Designing a minibinder against UPF0102 protein A2Y13_09725

A phenylalanine on a helix, with lysine and arginine side chains close by, is the landmark of this site on UPF0102 protein A2Y13_09725 from Planctomycetota. All structures and binding effects described here are inferred by computation, not observed.

Target sequence, possibly one domain of the protein: MRGLGRKGQELCEKFLKKQGFKLLERNFLCKTGEIDLIMAAPDGAVIFIEVKTRTTENFAEAEGAITAAKKSRMTRAAKFFVRKHRLEDFPLRSDVMIVIIGEKGKPEIRHYPSAF

Starting binder, 66 residues: QDESLYTERERNMMRLEASIIVQRPLEEAGEIPSYEEMDEDPDDIPDELFWEGFTWEEVMEVLRNA

The predicted pose of the binder on its target:
Amino acid sequence: MRGLGRKGQELCEKFLKKQGFKLLERNFLCKTGEIDLIMAAPDGAVIFIEVKTRTTENFAEAEGAITAAKKSRMTRAAKFFVRKHRLEDFPLRSDVMIVIIGEKGKPEIRHYPSAF
Amino acid sequence: QDESLYTERERNMMRLEASIIVQRPLEEAGEIPSYEEMDEDPDDIPDELFWEGFTWEEVMEVLRNA
Repeated sequence: MRGLGRKGQELCEKFLKKQGFKLLERNFLCKTGEIDLIMAAPDGAVIFIEVKTRTTENFAEAEGAITAAKKSRMTRAAKFFVRKHRLEDFPLRSDVMIVIIGEKGKPEIRHYPSAF
Repeated sequence: QDESLYTERERNMMRLEASIIVQRPLEEAGEIPSYEEMDEDPDDIPDELFWEGFTWEEVMEVLRNA
């Protein structure tokens, strides 16, 4: 699962870079939290991203709500990142991206801005 | 290095980029604390424990040497 998740994150990073986003951090950690990707949008917003990777279809499960525990962990990590880099006056956003990696065609990427 | 040559958005992004450039290697080398090990709620940590901001001159110096 580690290799699949890393591939999904790399695909999301490339997908967003093609749209003018810039990478700020991968796998940002604090003691009780983690954020998969942190990107800067072209309009200057800082985007905290949860990446969910699947191989075929259970994307309905992937589109399910972020659990309260997961949201809490991401919020803690985001607060540290904001304090670390003095981002109090930046626009901030939290997104979900779902990557479906098929056996044949191109990966399918769905981007859900402001998902939590 | 005239600050007025840039929009506020551009200046904000340049400050963020400089902050990442400076802090990442210091943290990896153990020269500043890794927040990964802190127990405290981030809202309760005094500002003095976080990296101070950069003047515009410092931002330009960091980016010039990157």

The binder's first helix lies against target Leu24, His85, Leu87 and Phe90, while a long acidic loop reaches target Lys31, Phe80, Arg83, Lys84 and Arg86. Every mutation is in the binder. Each variant is built on and compared with the baseline, the best design so far.

1. Q: What does p.Met38Glu do? A: It ranks far worse. Met38, in the binder's loop, rests against target Phe80, and with glutamate there the binder cannot be placed reliably. A charged carboxylate is probably a poor substitute for a flexible, oily side chain beside an aromatic ring.

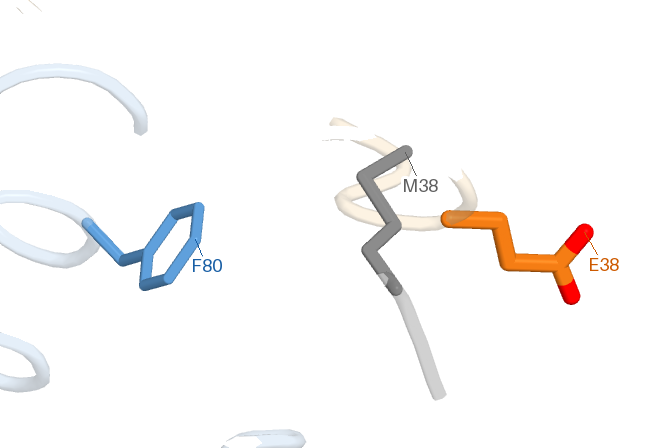
The p.Met38Glu site beside target Phe80, with the old side chain gray, the new one orange and the target blue. Throughout, dashed lines are the polar contacts of just the one model drawn; the text follows the consensus of the predictions, so the two can differ.

2. Q: How does p.Leu16Glu fare? A: This variant ranks much worse. From the first helix, binder Leu16 nestles among target Leu24, His85, Leu87 and Phe90. No dependable complex emerges with glutamate, plausibly because burying a charge in this largely nonpolar patch is costly.

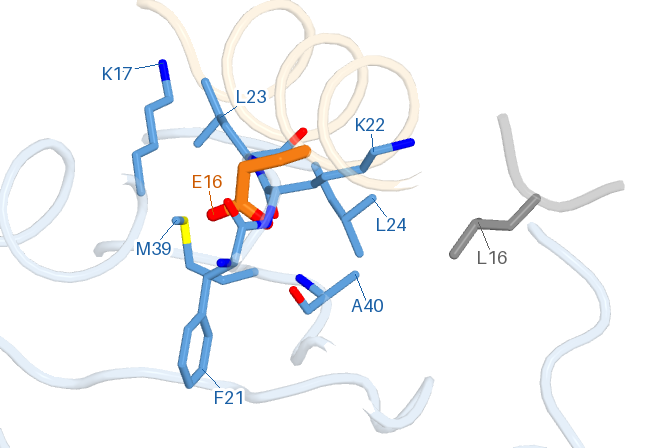
The p.Leu16Glu variant laid onto the baseline pose, with target residues including Phe21, Leu24 and Ala40.

3. Q: What follows from p.Asp39Ala? A: A far worse ranking. Binder Asp39 forms a salt bridge from the loop to target Lys31, which alanine cannot make. Losing that pairing may contribute, although the variant's position is too uncertain to inspect.

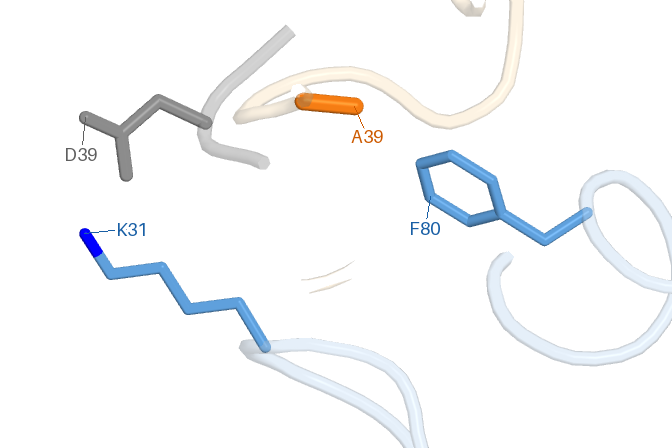
The p.Asp39Ala variant laid onto the baseline pose, near target Lys31 and Phe80.

4. Q: How does the pair p.Met38Lys/p.Asp47Glu compare? A: It ranks far worse. In the baseline, binder Met38 touches target Phe80, and binder Asp47 forms salt bridges with target Arg83 and Arg86. The variant has no settled placement. Charge at position 38 is a suspect, as in variant 1, but this pair alone cannot assign blame.

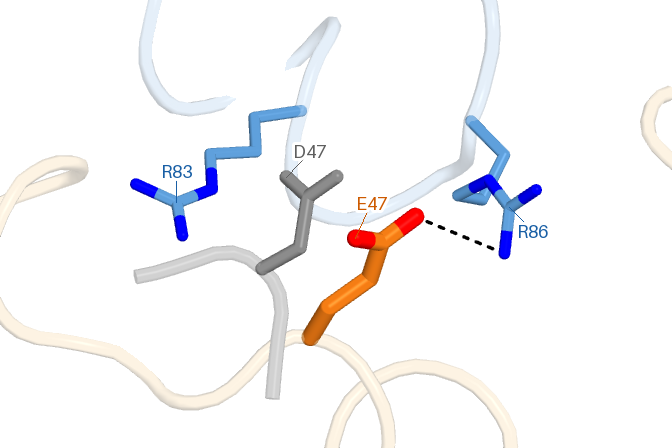
The p.Asp47Glu site with target Arg83 and Arg86.

5. Q: What about p.Glu27Tyr/p.Asp39Gly? A: The design ranks worse. Salt bridges from binder Glu27 to target Lys84 and from binder Asp39 to target Lys31 disappear. The tyrosine finds no lasting partner, and the glycine only grazes target Lys31 and Phe80. Other contacts rearrange too, with binder Leu16 leaving target Phe90. Lost charge pairing is a reasonable explanation, though neither mutation is isolated.

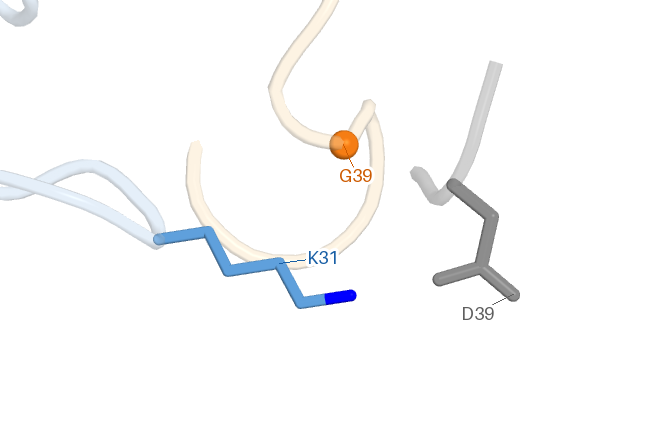
The p.Asp39Gly site near target Lys31, with the old binder laid onto the new pose.

6. Q: Where does p.Pro42Glu/p.Asp47Glu land? A: It ranks better, and both mutations enter the baseline. Binder Pro42 lay against target Lys79 and Phe80, its backbone hydrogen-bonded to target Arg83, whereas its replacement has no consistent contact. Binder Glu47 keeps the salt bridge to target Arg86 but not to Arg83. The binder shifts, bringing its Met13 against target Ala45 and Val46 and drawing its Leu16 off target Leu24. The benefit may lie in this repositioning, and cannot be credited to either mutation alone.

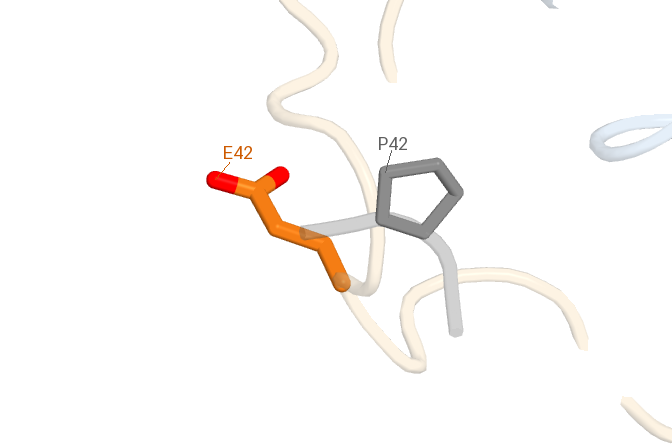
The p.Pro42Glu site, with the old binder laid onto the new pose and no target residue near enough to draw.

7. Q: What is the effect of p.Phe50His? A: The variant ranks better and becomes the baseline. In the binder's loop, Phe50 leans on target Arg86. Histidine keeps that contact and adds a hydrogen bond, suggesting that a ring with a polar nitrogen suits this arginine. A salt bridge also appears between binder Asp44 and target Lys84.

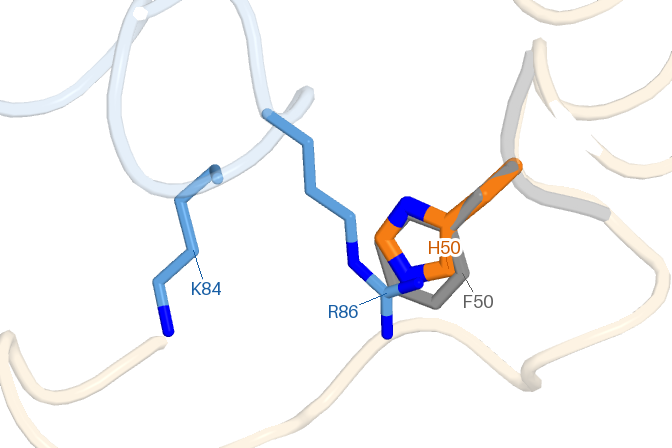
The p.Phe50His site with target Lys84 and Arg86.

8. Q: How does p.Glu40Phe rank? A: Far worse. Binder Glu40 sits against target Phe80, with its backbone hydrogen-bonded to target Arg83. Pairing aromatic rings might seem attractive, yet no trustworthy arrangement results. The loop may need glutamate's flexibility or its charge near this basic surface.

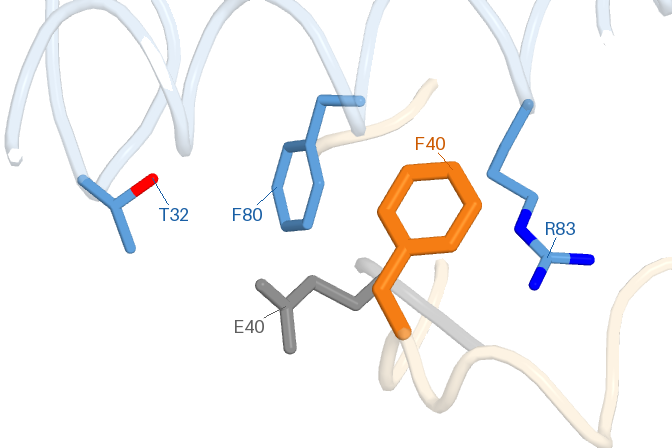
The p.Glu40Phe site with target Thr32, Phe80 and Arg83.

9. Q: What happens with p.Glu17Asp? A: The ranking is much worse. Binder Glu17, in the first helix, touches target Lys22, and with aspartate the binder's placement becomes uncertain. Since the charge is unchanged, shorter reach or aspartate's weaker preference for helices could be responsible.

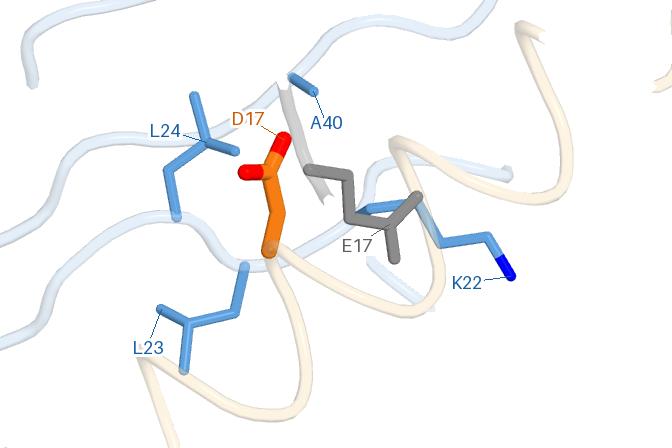
The p.Glu17Asp variant laid onto the baseline pose, near target Lys22, Leu23, Leu24 and Ala40.

10. Q: And p.Ile20Val/p.Glu52Asp? A: Together they rank far worse. Binder Ile20 meets target Leu24 and His85 from the helix, while binder Glu52 lies along target Arg86 from the loop. Each side chain loses a carbon, and no reliable complex is predicted. Reach may matter at either position or both.

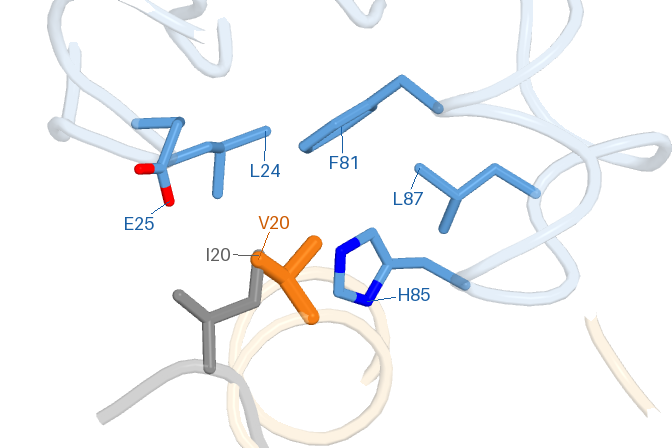
The p.Ile20Val site with target Leu24, Glu25, Phe81, His85 and Leu87.

11. Q: What comes of p.Tyr35Arg? A: It ranks far worse. Tyr35, in the binder's loop, hydrogen-bonds to target Glu25 and His85 and fits against target Phe28 and Phe80. Arginine forms a salt bridge with target Glu25, still touches Phe28 and bonds to the Leu29 backbone, but gives up Phe80 and His85. The binder shifts, and its Asp39 loses the salt bridge to target Lys31. New charge pairing apparently cannot replace the ring's fit.

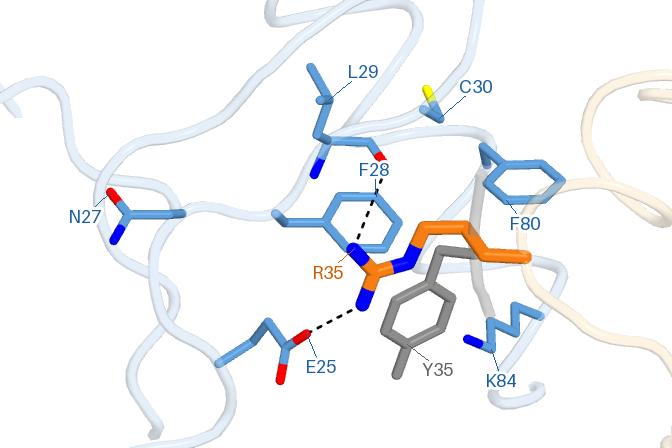
The p.Tyr35Arg site with target residues including Glu25, Phe28, Leu29 and Phe80.

12. Q: How does p.Tyr35Ile compare with the baseline? A: It also ranks far worse. Isoleucine contacts target Phe28, Cys30, Phe80 and Lys84, but cannot make tyrosine's hydrogen bonds to Glu25 and His85. Binder Asp44 also loses its salt bridge with target Lys84. Both replacements suggest that this position needs aromatic packing and hydrogen bonding together.

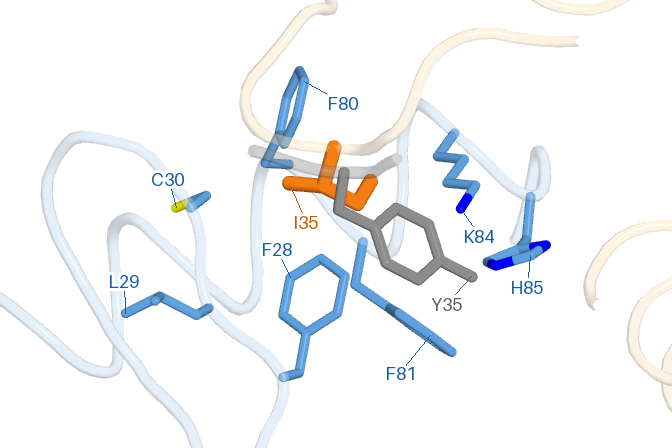
The p.Tyr35Ile site with target residues including Phe28, Cys30, Phe80 and Lys84.

13. Q: What does p.Glu27Arg do? A: It ranks better and is carried forward. By now Glu27, in the binder's first helix, has no regular partner on the target. Arginine just brushes target Glu25, while binder Leu16 loses touch with target His85. A positive charge near that glutamate may help, but the contacts do not clearly explain the gain.

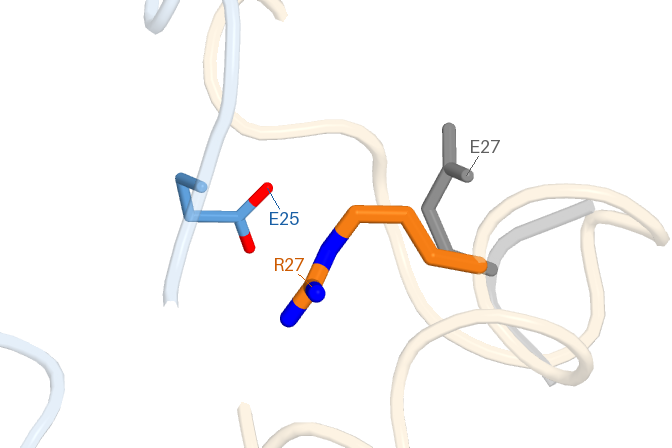
The p.Glu27Arg site with target Glu25.

14. Q: How does p.Leu16Glu fare on the current baseline? A: Once more it ranks far worse. Binder Leu16 now rests on target Leu87 and Phe90, and glutamate again leaves the binder without a dependable position. This patch appears to disfavor a buried charge in either arrangement.

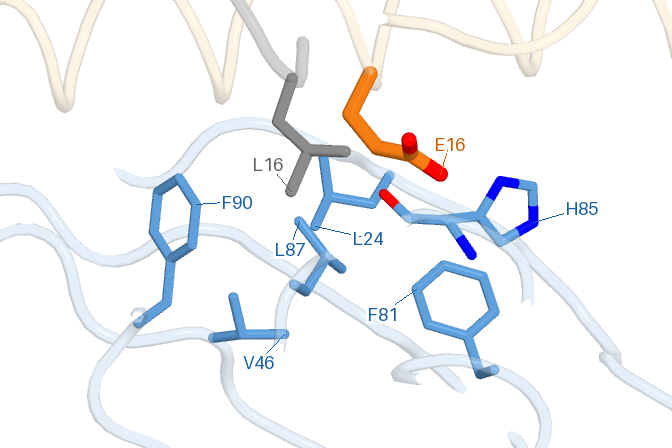
The p.Leu16Glu site with target residues including Leu24, Val46, Leu87 and Phe90.

15. Q: What follows from p.Asn12Asp? A: It ranks about the same, so the baseline keeps asparagine. Both side chains touch target Phe90 from the first helix, although the variant loses a salt bridge between binder Asp43 and target Arg86. Their similar shape may count for more than charge here.

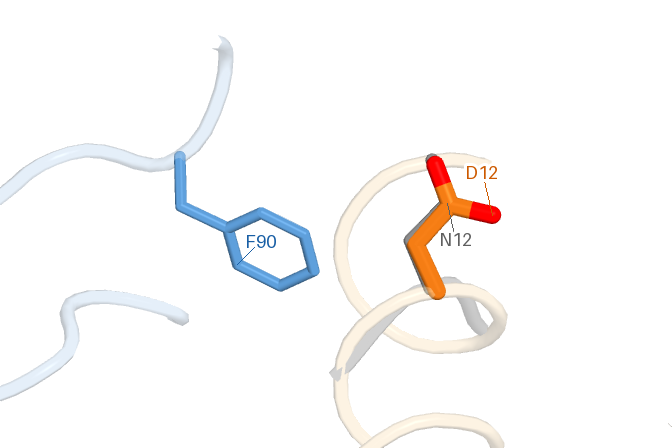
The p.Asn12Asp site with target Phe90.

16. Q: Where does p.Glu40Val land? A: This variant ranks much worse. Binder Glu40 lies against target Phe80 and Arg83, and with valine no clear docking emerges. As with phenylalanine, a nonpolar side chain seems a poor substitute for a flexible acidic one.

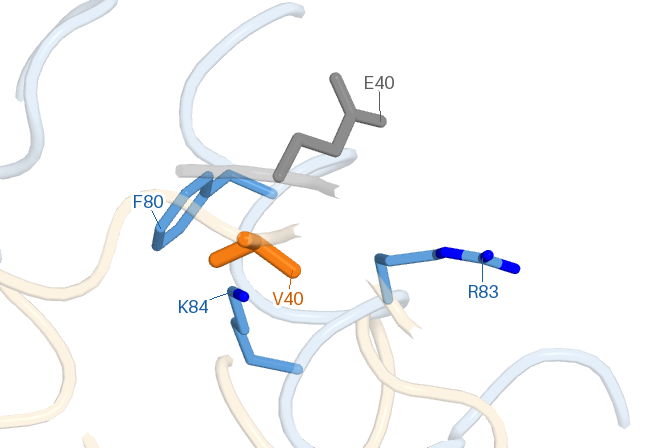
The p.Glu40Val variant laid onto the baseline pose, near target Phe80, Arg83 and Lys84.

The best design overall is variant 13, carrying p.Glu27Arg/p.Pro42Glu/p.Asp47Glu/p.Phe50His. It ranks far better than the start, and its interface is predicted with confidence.

Final binder sequence: QDESLYTERERNMMRLEASIIVQRPLREAGEIPSYEEMDEDEDDIPEELHWEGFTWEEVMEVLRNA

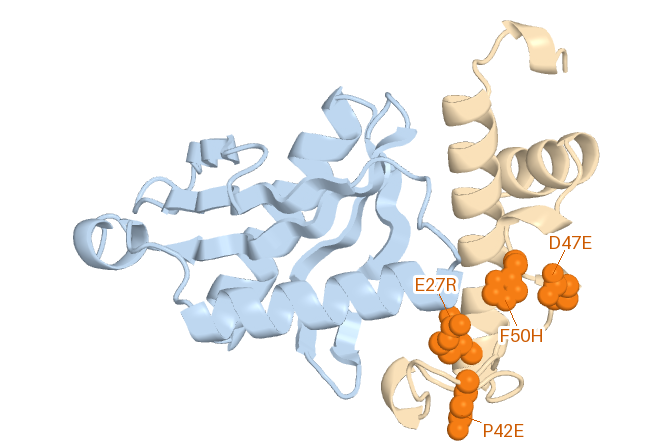
The whole final complex, with the target pale blue, the binder pale orange and side chains that differ from the start as orange spheres.

The predictions favor a binder helix that presents nonpolar side chains, Met13, Leu16 and Ile20, to the patch formed by target Leu24, Ala40, Val46, Leu87 and Phe90. On that helix they prefer glutamate to aspartate at 17 and arginine to glutamate at 27, while 12 accepts asparagine or aspartate.

In the binder's loop, they favor Tyr35, with its ring against target Phe28 and Phe80 and hydrogen bonds to target Glu25 and His85. Acidic side chains match the basic surface nearby: binder Asp39 pairs with target Lys31, binder Asp44 with target Lys84, and binder Asp43, Glu47 and Glu52 with target Arg86. The loop also does best with Met38, Glu40 and the polar ring of His50, while Glu42 and Glu47 are supported only as a pair.

For predicted binding, avoid glutamate at binder position 16, charge at 38, nonpolar replacements at 40, removal of the acid at 39, and trading Tyr35 for a side chain that offers only part of its chemistry. Treat even small truncations with care, whether at 17 or at 20 and 52 together.